# Side-chain changes in a nanobody against a Lupinus S-protein homolog

The target is an S-protein homolog from Lupinus.

Target sequence: MMVGPRSHTLLFPLLLLVSLMGVSGGWWWDDFKYRHVYIKNGLDNGALLTFHCKSENKDDFGIKTLKSGEEFKFQFRPSFFTVTIFRCRFSWLEESHLFDIYDYSRDDLNCHDCYWSIMSDCPCRFDDDSHFYDICTFGYF

Starting nanobody, numbered sequentially along the chain: QVQLQESGGGLVQAGGSLRLSCAASGSVSSNGVMTWYRQAPGKQREWVATMLSDGKKLYASSVEGRFTLSRDNAKNTVYLQMNSLKPEDTAVYYCNLMQDFEVYWGQGTQVTVSS

The predicted pose of the binder on its target:
Amino acid sequence: MMVGPRSHTLLFPLLLLVSLMGVSGGWWWDDFKYRHVYIKNGLDNGALLTFHCKSENKDDFGIKTLKSGEEFKFQFRPSFFTVTIFRCRFSWLEESHLFDIYDYSRDDLNCHDCYWSIMSDCPCRFDDDSHFYDICTFGYF
Amino acid sequence: QVQLQESGGGLVQAGGSLRLSCAASGSVSSNGVMTWYRQAPGKQREWVATMLSDGKKLYASSVEGRFTLSRDNAKNTVYLQMNSLKPEDTAVYYCNLMQDFEVYWGQGTQVTVSS
């Protein structure tokens, strides 16, 4: 049974796929590894937002302060061994609230770039379909 | 536990000056953020100024250029120097500390600016 030119044809598609993955760089497996969280001050009346976010894995971003409409971003890799959770205390005026700004079980199937607006009544997530911060089904603790 | 005490309030004529102090006692750390708020009668509490842990200072637009923050780390005290005071600066001034995932408040100090 002759092994003809068709064996080379199968190798070409495989080599091309590997070449395309290498030439395209590494951004799709970087997305697989990293998550990005964006926290925006969406408070009414221009209140200053002060917050502190920490994880069980000793990630601690320190205390941050945002004027109205300002945004803070952080990134992390999800843990293979535990469910990654970032809990934040948000404070403005006489208000102080806890919220899990990232919870792997809640969020990972919905966003790898998770955009949040901290509003007086609730934290709201950006909806890619509407282009508004209108996923407001969450509550402060 | 941390306790905060404001002082330095009082009655002053328009154009005058006061210096407020917010002294922290107890388990005070260097990574805290201290903020001044104020509340006039019948109004909601509003942000005035914030001292970040690295010493950066933030001011509300209504007070920028007139109010100045400073800190004495040996006394765990943040000061608010208030110059060119206006009647609309009349309020109870509160200090606030965010530290170690907790928020602490002082009891407030009255500032009254007469016209």
């Amino acid at each position: 049974m002759m092994v003809g030119p068709r064996s080379h044809t199968l190798l070409f598609p495989l080599l091309l796929l590997v070449s395309l993955m290498g030439v395209s760089g590494g951004w799709w497996w970087d997305d697989f590894k990293y998550r990005h969280v964006y926290i925006k001050n969406g408070l009414d009346n221009g209140a200053l937002l002060t917050f502190h976010c920490k994880s069980e894995n000793k990630d601690d971003f320190g205390i941050k302060t945002l004027k109205s409409g300002e945004e803070f971003k952080f990134q992390f890799r999800p843990s293979f061994f535990t469910v990654t959770i970032f809990r934040c205390r948000f404070s403005w005026l006489e208000e102080s609230h806890l919220f899990d700004i990232y919870d792997y079980s809640r969020d990972d199937l919905n966003c790898h770039d998770c955009y949040w607006s901290i509003m007086s009544d609730c934290p709201c997530r950006f909806d890619d379909d509407s282009h508004f911060y209108d996923i407001c089904t969450f509550g402060y603790f | 536990q941390v306790q905060l005490q404001e002082s330095g309030g009082g009655l002053v004529q328009a154009g005058g000056s006061l210096r407020l102090s917010c002294a922290a006692s107890g388990s005070v750390s260097s990574n805290g953020v201290m903020t001044w708020y104020r509340q006039a009668p019948g109004k909601q509490r509003e942000w005035v100024a914030t001292m970040l842990s690295d010493g950066k200072k933030l001011y509300a637009s209504s007070v920028e250029g007139r109010f100045t923050l400073s800190r004495d780390n040996a006394k765990n005290t943040v000061y608010l120097q208030m110059n060119s005071l206006k009647p609309e600066d009349t309020a109870v001034y509160y200090c606030n500390l965010m530290q170690d995932f907790e928020v602490y408040w002082g009891q407030g100090t009255q500032v009254t600016v007469s016209s």

All structures and outcomes here come from computed predictions, not from measurements.

## Glycine in place of Met98, isoleucine in place of Phe101

Glycine at 98 and isoleucine at 101, both in the binder's CDR3 loop, together bring a large predicted loss. In the parent, the best design so far, Met98 lies against target Thr50, Phe51, His52, Ile63 and Arg89, while Phe101 meets target His52, Lys54, Arg87, Cys88 and Leu98. The variant has no reliable placement, probably because it gives up too much packing.

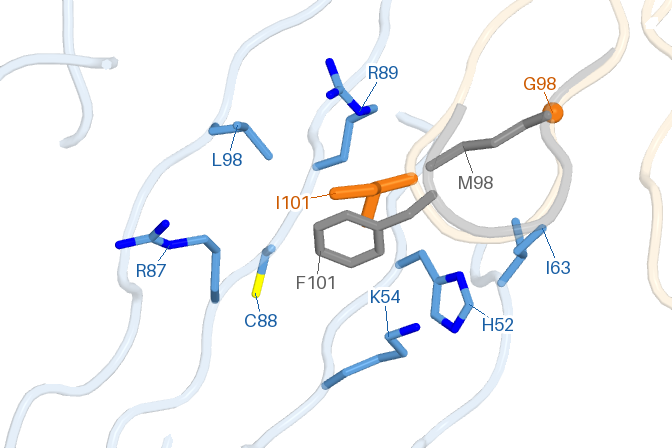
Binder Gly98 and Ile101 overlaid on the parent's pose, with old side chains gray, new ones orange and target residues, including His52 and Arg89, blue. Each close-up shows one of several predicted models, with close polar atoms joined by dashes; a bond that most other predictions lack is treated as absent in the text.

## Aspartate in place of Met98

Aspartate at binder position 98 is predicted to be severely damaging. No dependable pose emerges, plausibly because a short, charged side chain is costly to bury where methionine packs.

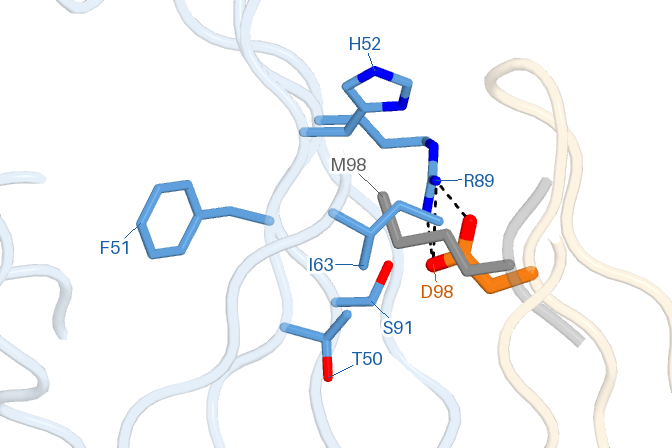
Binder Asp98 with target Phe51, His52 and Ile63.

## Arginine in place of Thr50

With arginine replacing the binder's Thr50, in CDR2, the modelled interface deteriorates sharply. Threonine only grazes target Leu48 and Thr65, yet the variant cannot be placed with confidence. There may be no room for a long, charged residue.

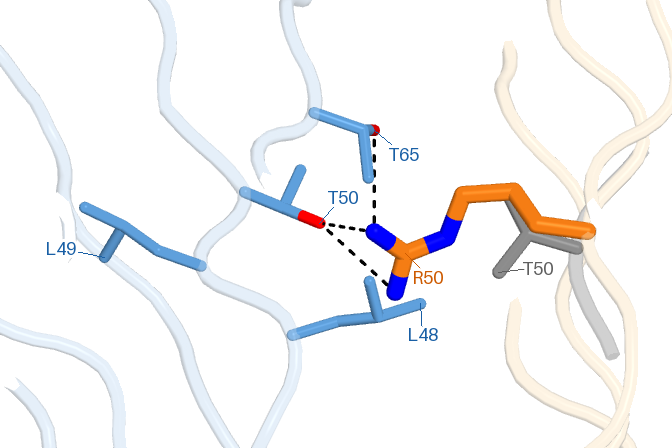
Binder Arg50 with target Leu48 and Thr65.

## Lysine in place of Asn31, isoleucine in place of Val103

Lysine at 31 in CDR1 and isoleucine at 103 in CDR3 are predicted to be tolerated, but are not kept. Lysine, like asparagine, merely brushes target Ile63. Isoleucine rests more fully on target Arg89 than valine does, while binder Leu58 loses target Thr65.

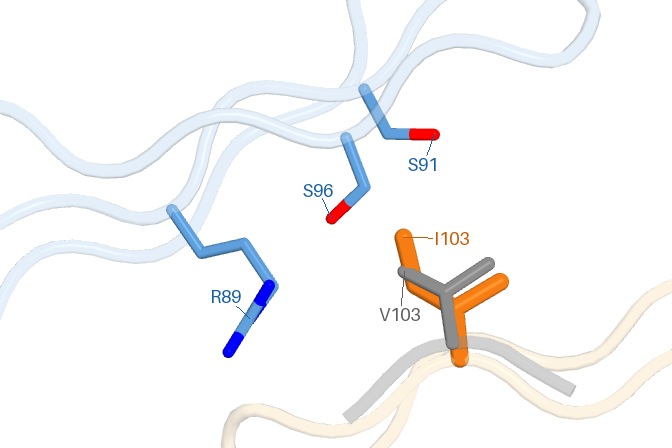
Binder Ile103 with target Arg89, Ser91 and Ser96.

## Asparagine in place of Met98

Asparagine at binder position 98 is expected to reduce affinity. It retains target Thr50 and Ile63 and hydrogen-bonds to Ser91, but gives up Phe51, His52 and Arg89. The polar bond apparently cannot repay the lost packing.

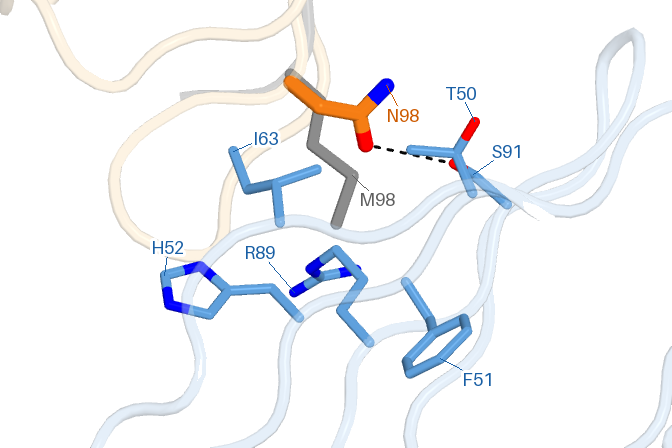
Binder Asn98 with target Thr50, Ile63 and Ser91.

## Phenylalanine in place of Met98

Phenylalanine at binder position 98 yields a predicted gain and is carried forward. It touches the same target residues as methionine, and its rigid ring may fill the site better. Elsewhere, binder Tyr37 gains a hydrogen bond to the backbone of target Leu93, while binder Leu58 leaves target Thr65.

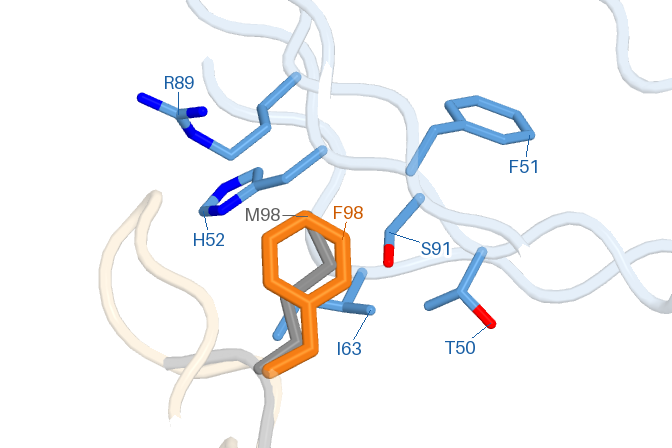
Binder Phe98 with target Phe51, His52, Ile63 and Arg89.

## Aspartate in place of Asn31, glutamine in place of Gly32

With aspartate at 31 and glutamine at 32 in CDR1, the modelled interface improves, and both join the parent. Asp31 settles against target Ile63, which asparagine only skims, while position 32 remains peripheral. Binder Val33 and Leu58 gain contact with target Thr50 and Leu48, respectively. The trial cannot assign the benefit to either change.

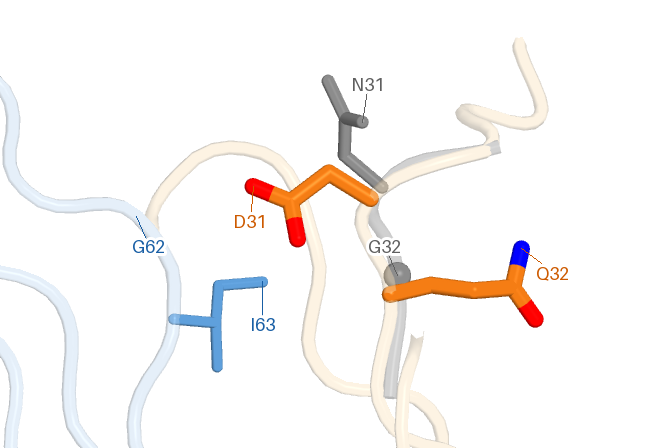
Binder Asp31 and Gln32 with target Gly62 and Ile63.

## Lysine in place of Val103

Lysine at binder position 103 is expected to reduce affinity greatly. Valine scarcely reaches target Arg89, Ser91 and Ser96, whereas lysine hydrogen-bonds to target Ser91 and the backbones of Leu93 and Glu95. Binder Asp100 also gains a salt bridge to target Lys54. These added contacts do not explain the loss.

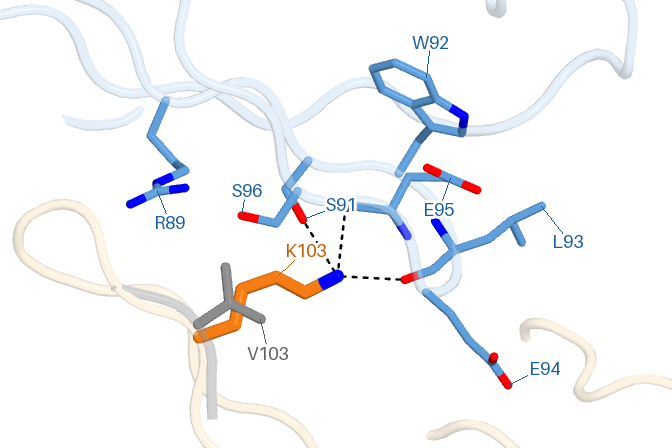
Binder Lys103 with target Ser91, Leu93 and Glu95.

## Histidine in place of Val103

Histidine at binder position 103 produces a large predicted loss. It packs against and hydrogen-bonds to target Ser91, but binder Val33 loses target Thr50, binder Phe98 loses target Phe51, and binder Tyr37 loses its hydrogen bond. Taken with lysine, this suggests that larger polar residues fit poorly here.

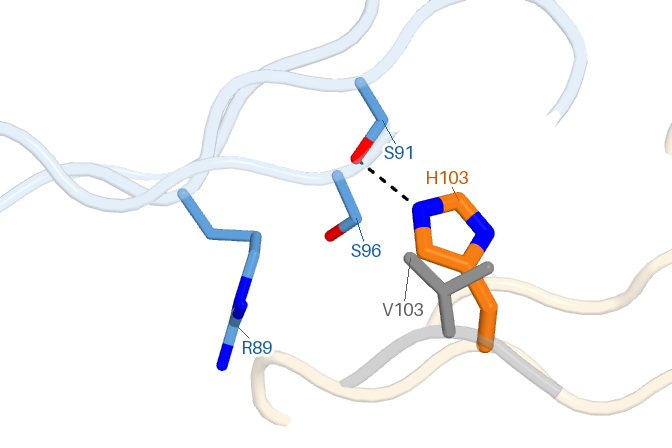
Binder His103 with target Arg89, Ser91 and Ser96.

## Isoleucine in place of Leu58

Isoleucine at 58 in CDR2 is predicted to be neutral, so the parent keeps leucine. The similarly sized hydrophobic side chain preserves contact with target Leu48 and adds Lys67, without evident benefit.

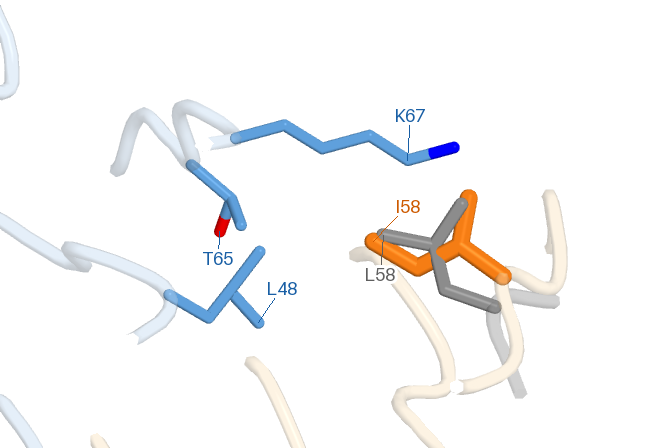
Binder Ile58 with target Leu48, Thr65 and Lys67.

## Methionine in place of Phe101

Methionine at binder position 101 is predicted to be advantageous and enters the parent. It gives up packing against target Arg89 and Leu98 but keeps His52, Lys54, Arg87 and Cys88. Its backbone now hydrogen-bonds to target His52 as well as Arg89, and binder Asp100 forms a salt bridge with target Lys54. A flexible side chain may let the loop settle closer.

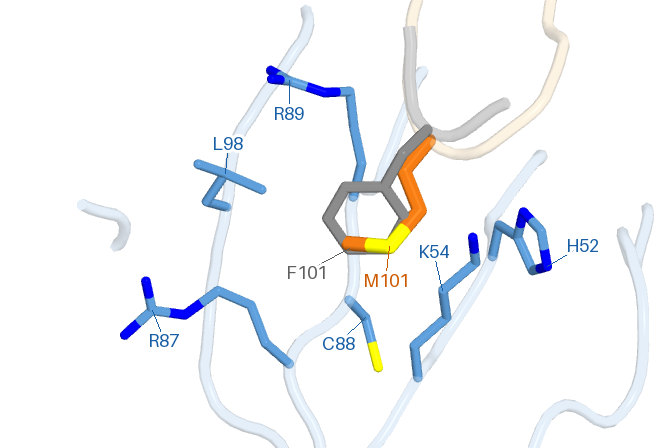
Binder Met101 with target His52, Lys54 and Arg89.

## Threonine in place of Val33, valine in place of Leu58

With threonine at binder position 33 and valine at 58, the modelled interface deteriorates markedly. Residue 33 shifts from target Thr50 to Ile63, and the shorter Val58 keeps target Lys67 but loses Leu48. The Asp100 salt bridge and the Met101 hydrogen bond to target His52 also vanish, suggesting that either change, or both, unsettles the binder's fit.

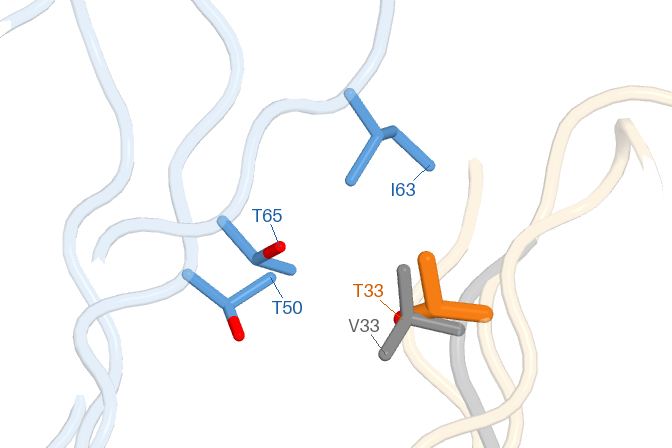
Binder Thr33 with target Thr50, Ile63 and Thr65.

## Serine in place of Asp31, phenylalanine in place of Met101

Serine at binder position 31, with phenylalanine restored at 101, is predicted to be damaging. Serine hardly reaches target Ile63, against which aspartate packs. Phenylalanine regains its earlier contacts, but the hydrogen bond to target His52 and the salt bridge to target Lys54 disappear. Both changes may contribute.

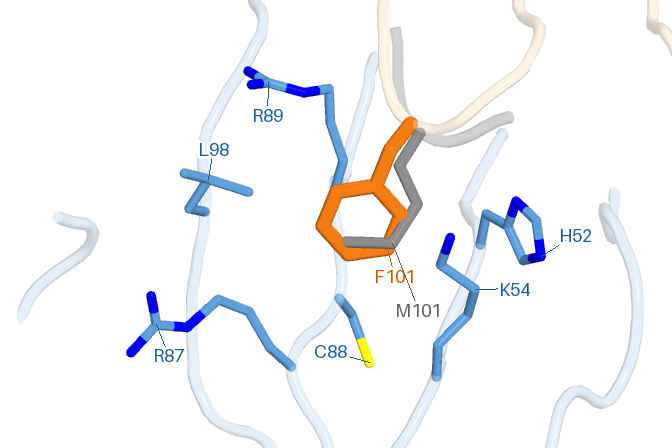
Binder Phe101 with target His52, Lys54 and Leu98.

## Alanine in place of Gln99, phenylalanine in place of Met101

Alanine at binder position 99, with phenylalanine at 101, leaves expected affinity about unchanged, and the parent stands. Like glutamine, alanine only grazes target Ile63. Phenylalanine again trades the His52 and Lys54 bonds to the target for broader packing, while binder Val103 gains target Ser96. Alanine may offset the loss of methionine, but it is not tested alone.

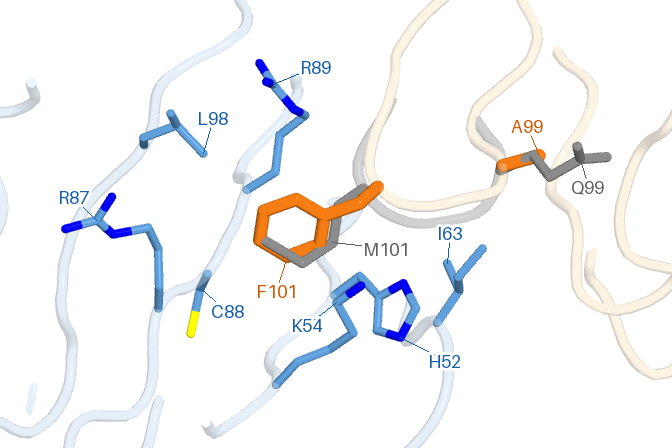
Binder Ala99 and Phe101 with target His52, Lys54 and Ile63.

## Tryptophan in place of Phe98, aspartate in place of Glu102

Tryptophan at binder position 98 and aspartate at 102 cause a steep predicted loss. In the parent, Phe98 covers the patch around target Phe51 and Ile63, and binder Glu102 forms a salt bridge with target Arg89. The variant has no trustworthy pose. Tryptophan may be too bulky, aspartate too short, or both.

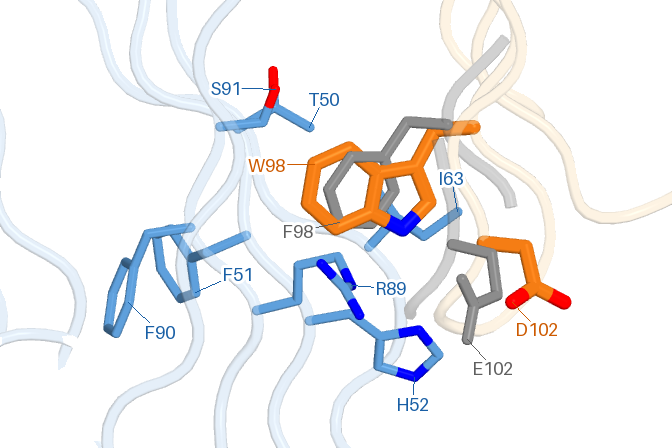
Binder Trp98 and Asp102 with target Phe51, Ile63 and Arg89.

## The resulting design and what the target favors

The best design carries Asp31, Gln32, Phe98 and Met101. Its interface is confidently modelled and is predicted to be far better than the starting one.

Final sequence: QVQLQESGGGLVQAGGSLRLSCAASGSVSSDQVMTWYRQAPGKQREWVATMLSDGKKLYASSVEGRFTLSRDNAKNTVYLQMNSLKPEDTAVYYCNLFQDMEVYWGQGTQVTVSS

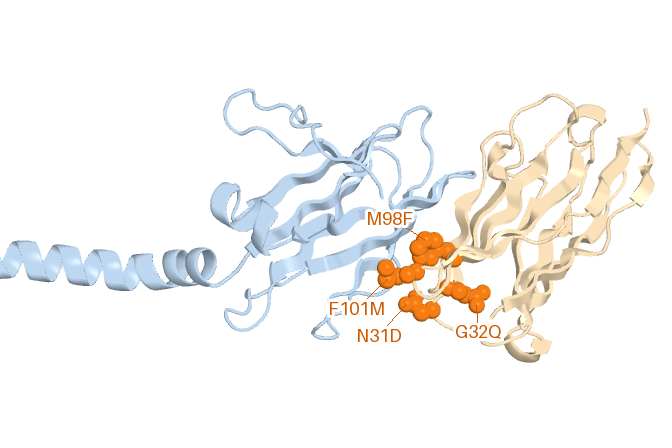
The final complex, with the target pale blue, the binder pale orange and side chains that differ from the start as orange spheres.

The predictions favor an interface centered on the binder's CDR3. Position 98 calls for a sizeable hydrophobic side chain, with phenylalanine the best tried, against target Thr50, Phe51, His52, Ile63, Arg89 and Ser91. At binder position 101, methionine outperforms phenylalanine when changed alone, and its backbone bonds to target His52 and Arg89. On either side, acidic Asp100 and Glu102 pair with target Lys54 and Arg89.

Around this core, the predictions favor binder Asp31 and Gln32 together near target Ile63, valine retained at binder position 33, and leucine or isoleucine at 58. Framework residues Tyr37, Arg45 and Trp47, never varied, meet target Leu93, Glu94 and Leu48, respectively.

In the binder, the predictions disfavor short polar residues at 98, arginine at 50, and lysine or histidine at 103. They also disfavor Gly98 with Ile101, Thr33 with Val58, Ser31 with Phe101, and Trp98 with Asp102, each judged as a pair. Broad, well-fitted packing appears to matter more here than added side-chain hydrogen bonds.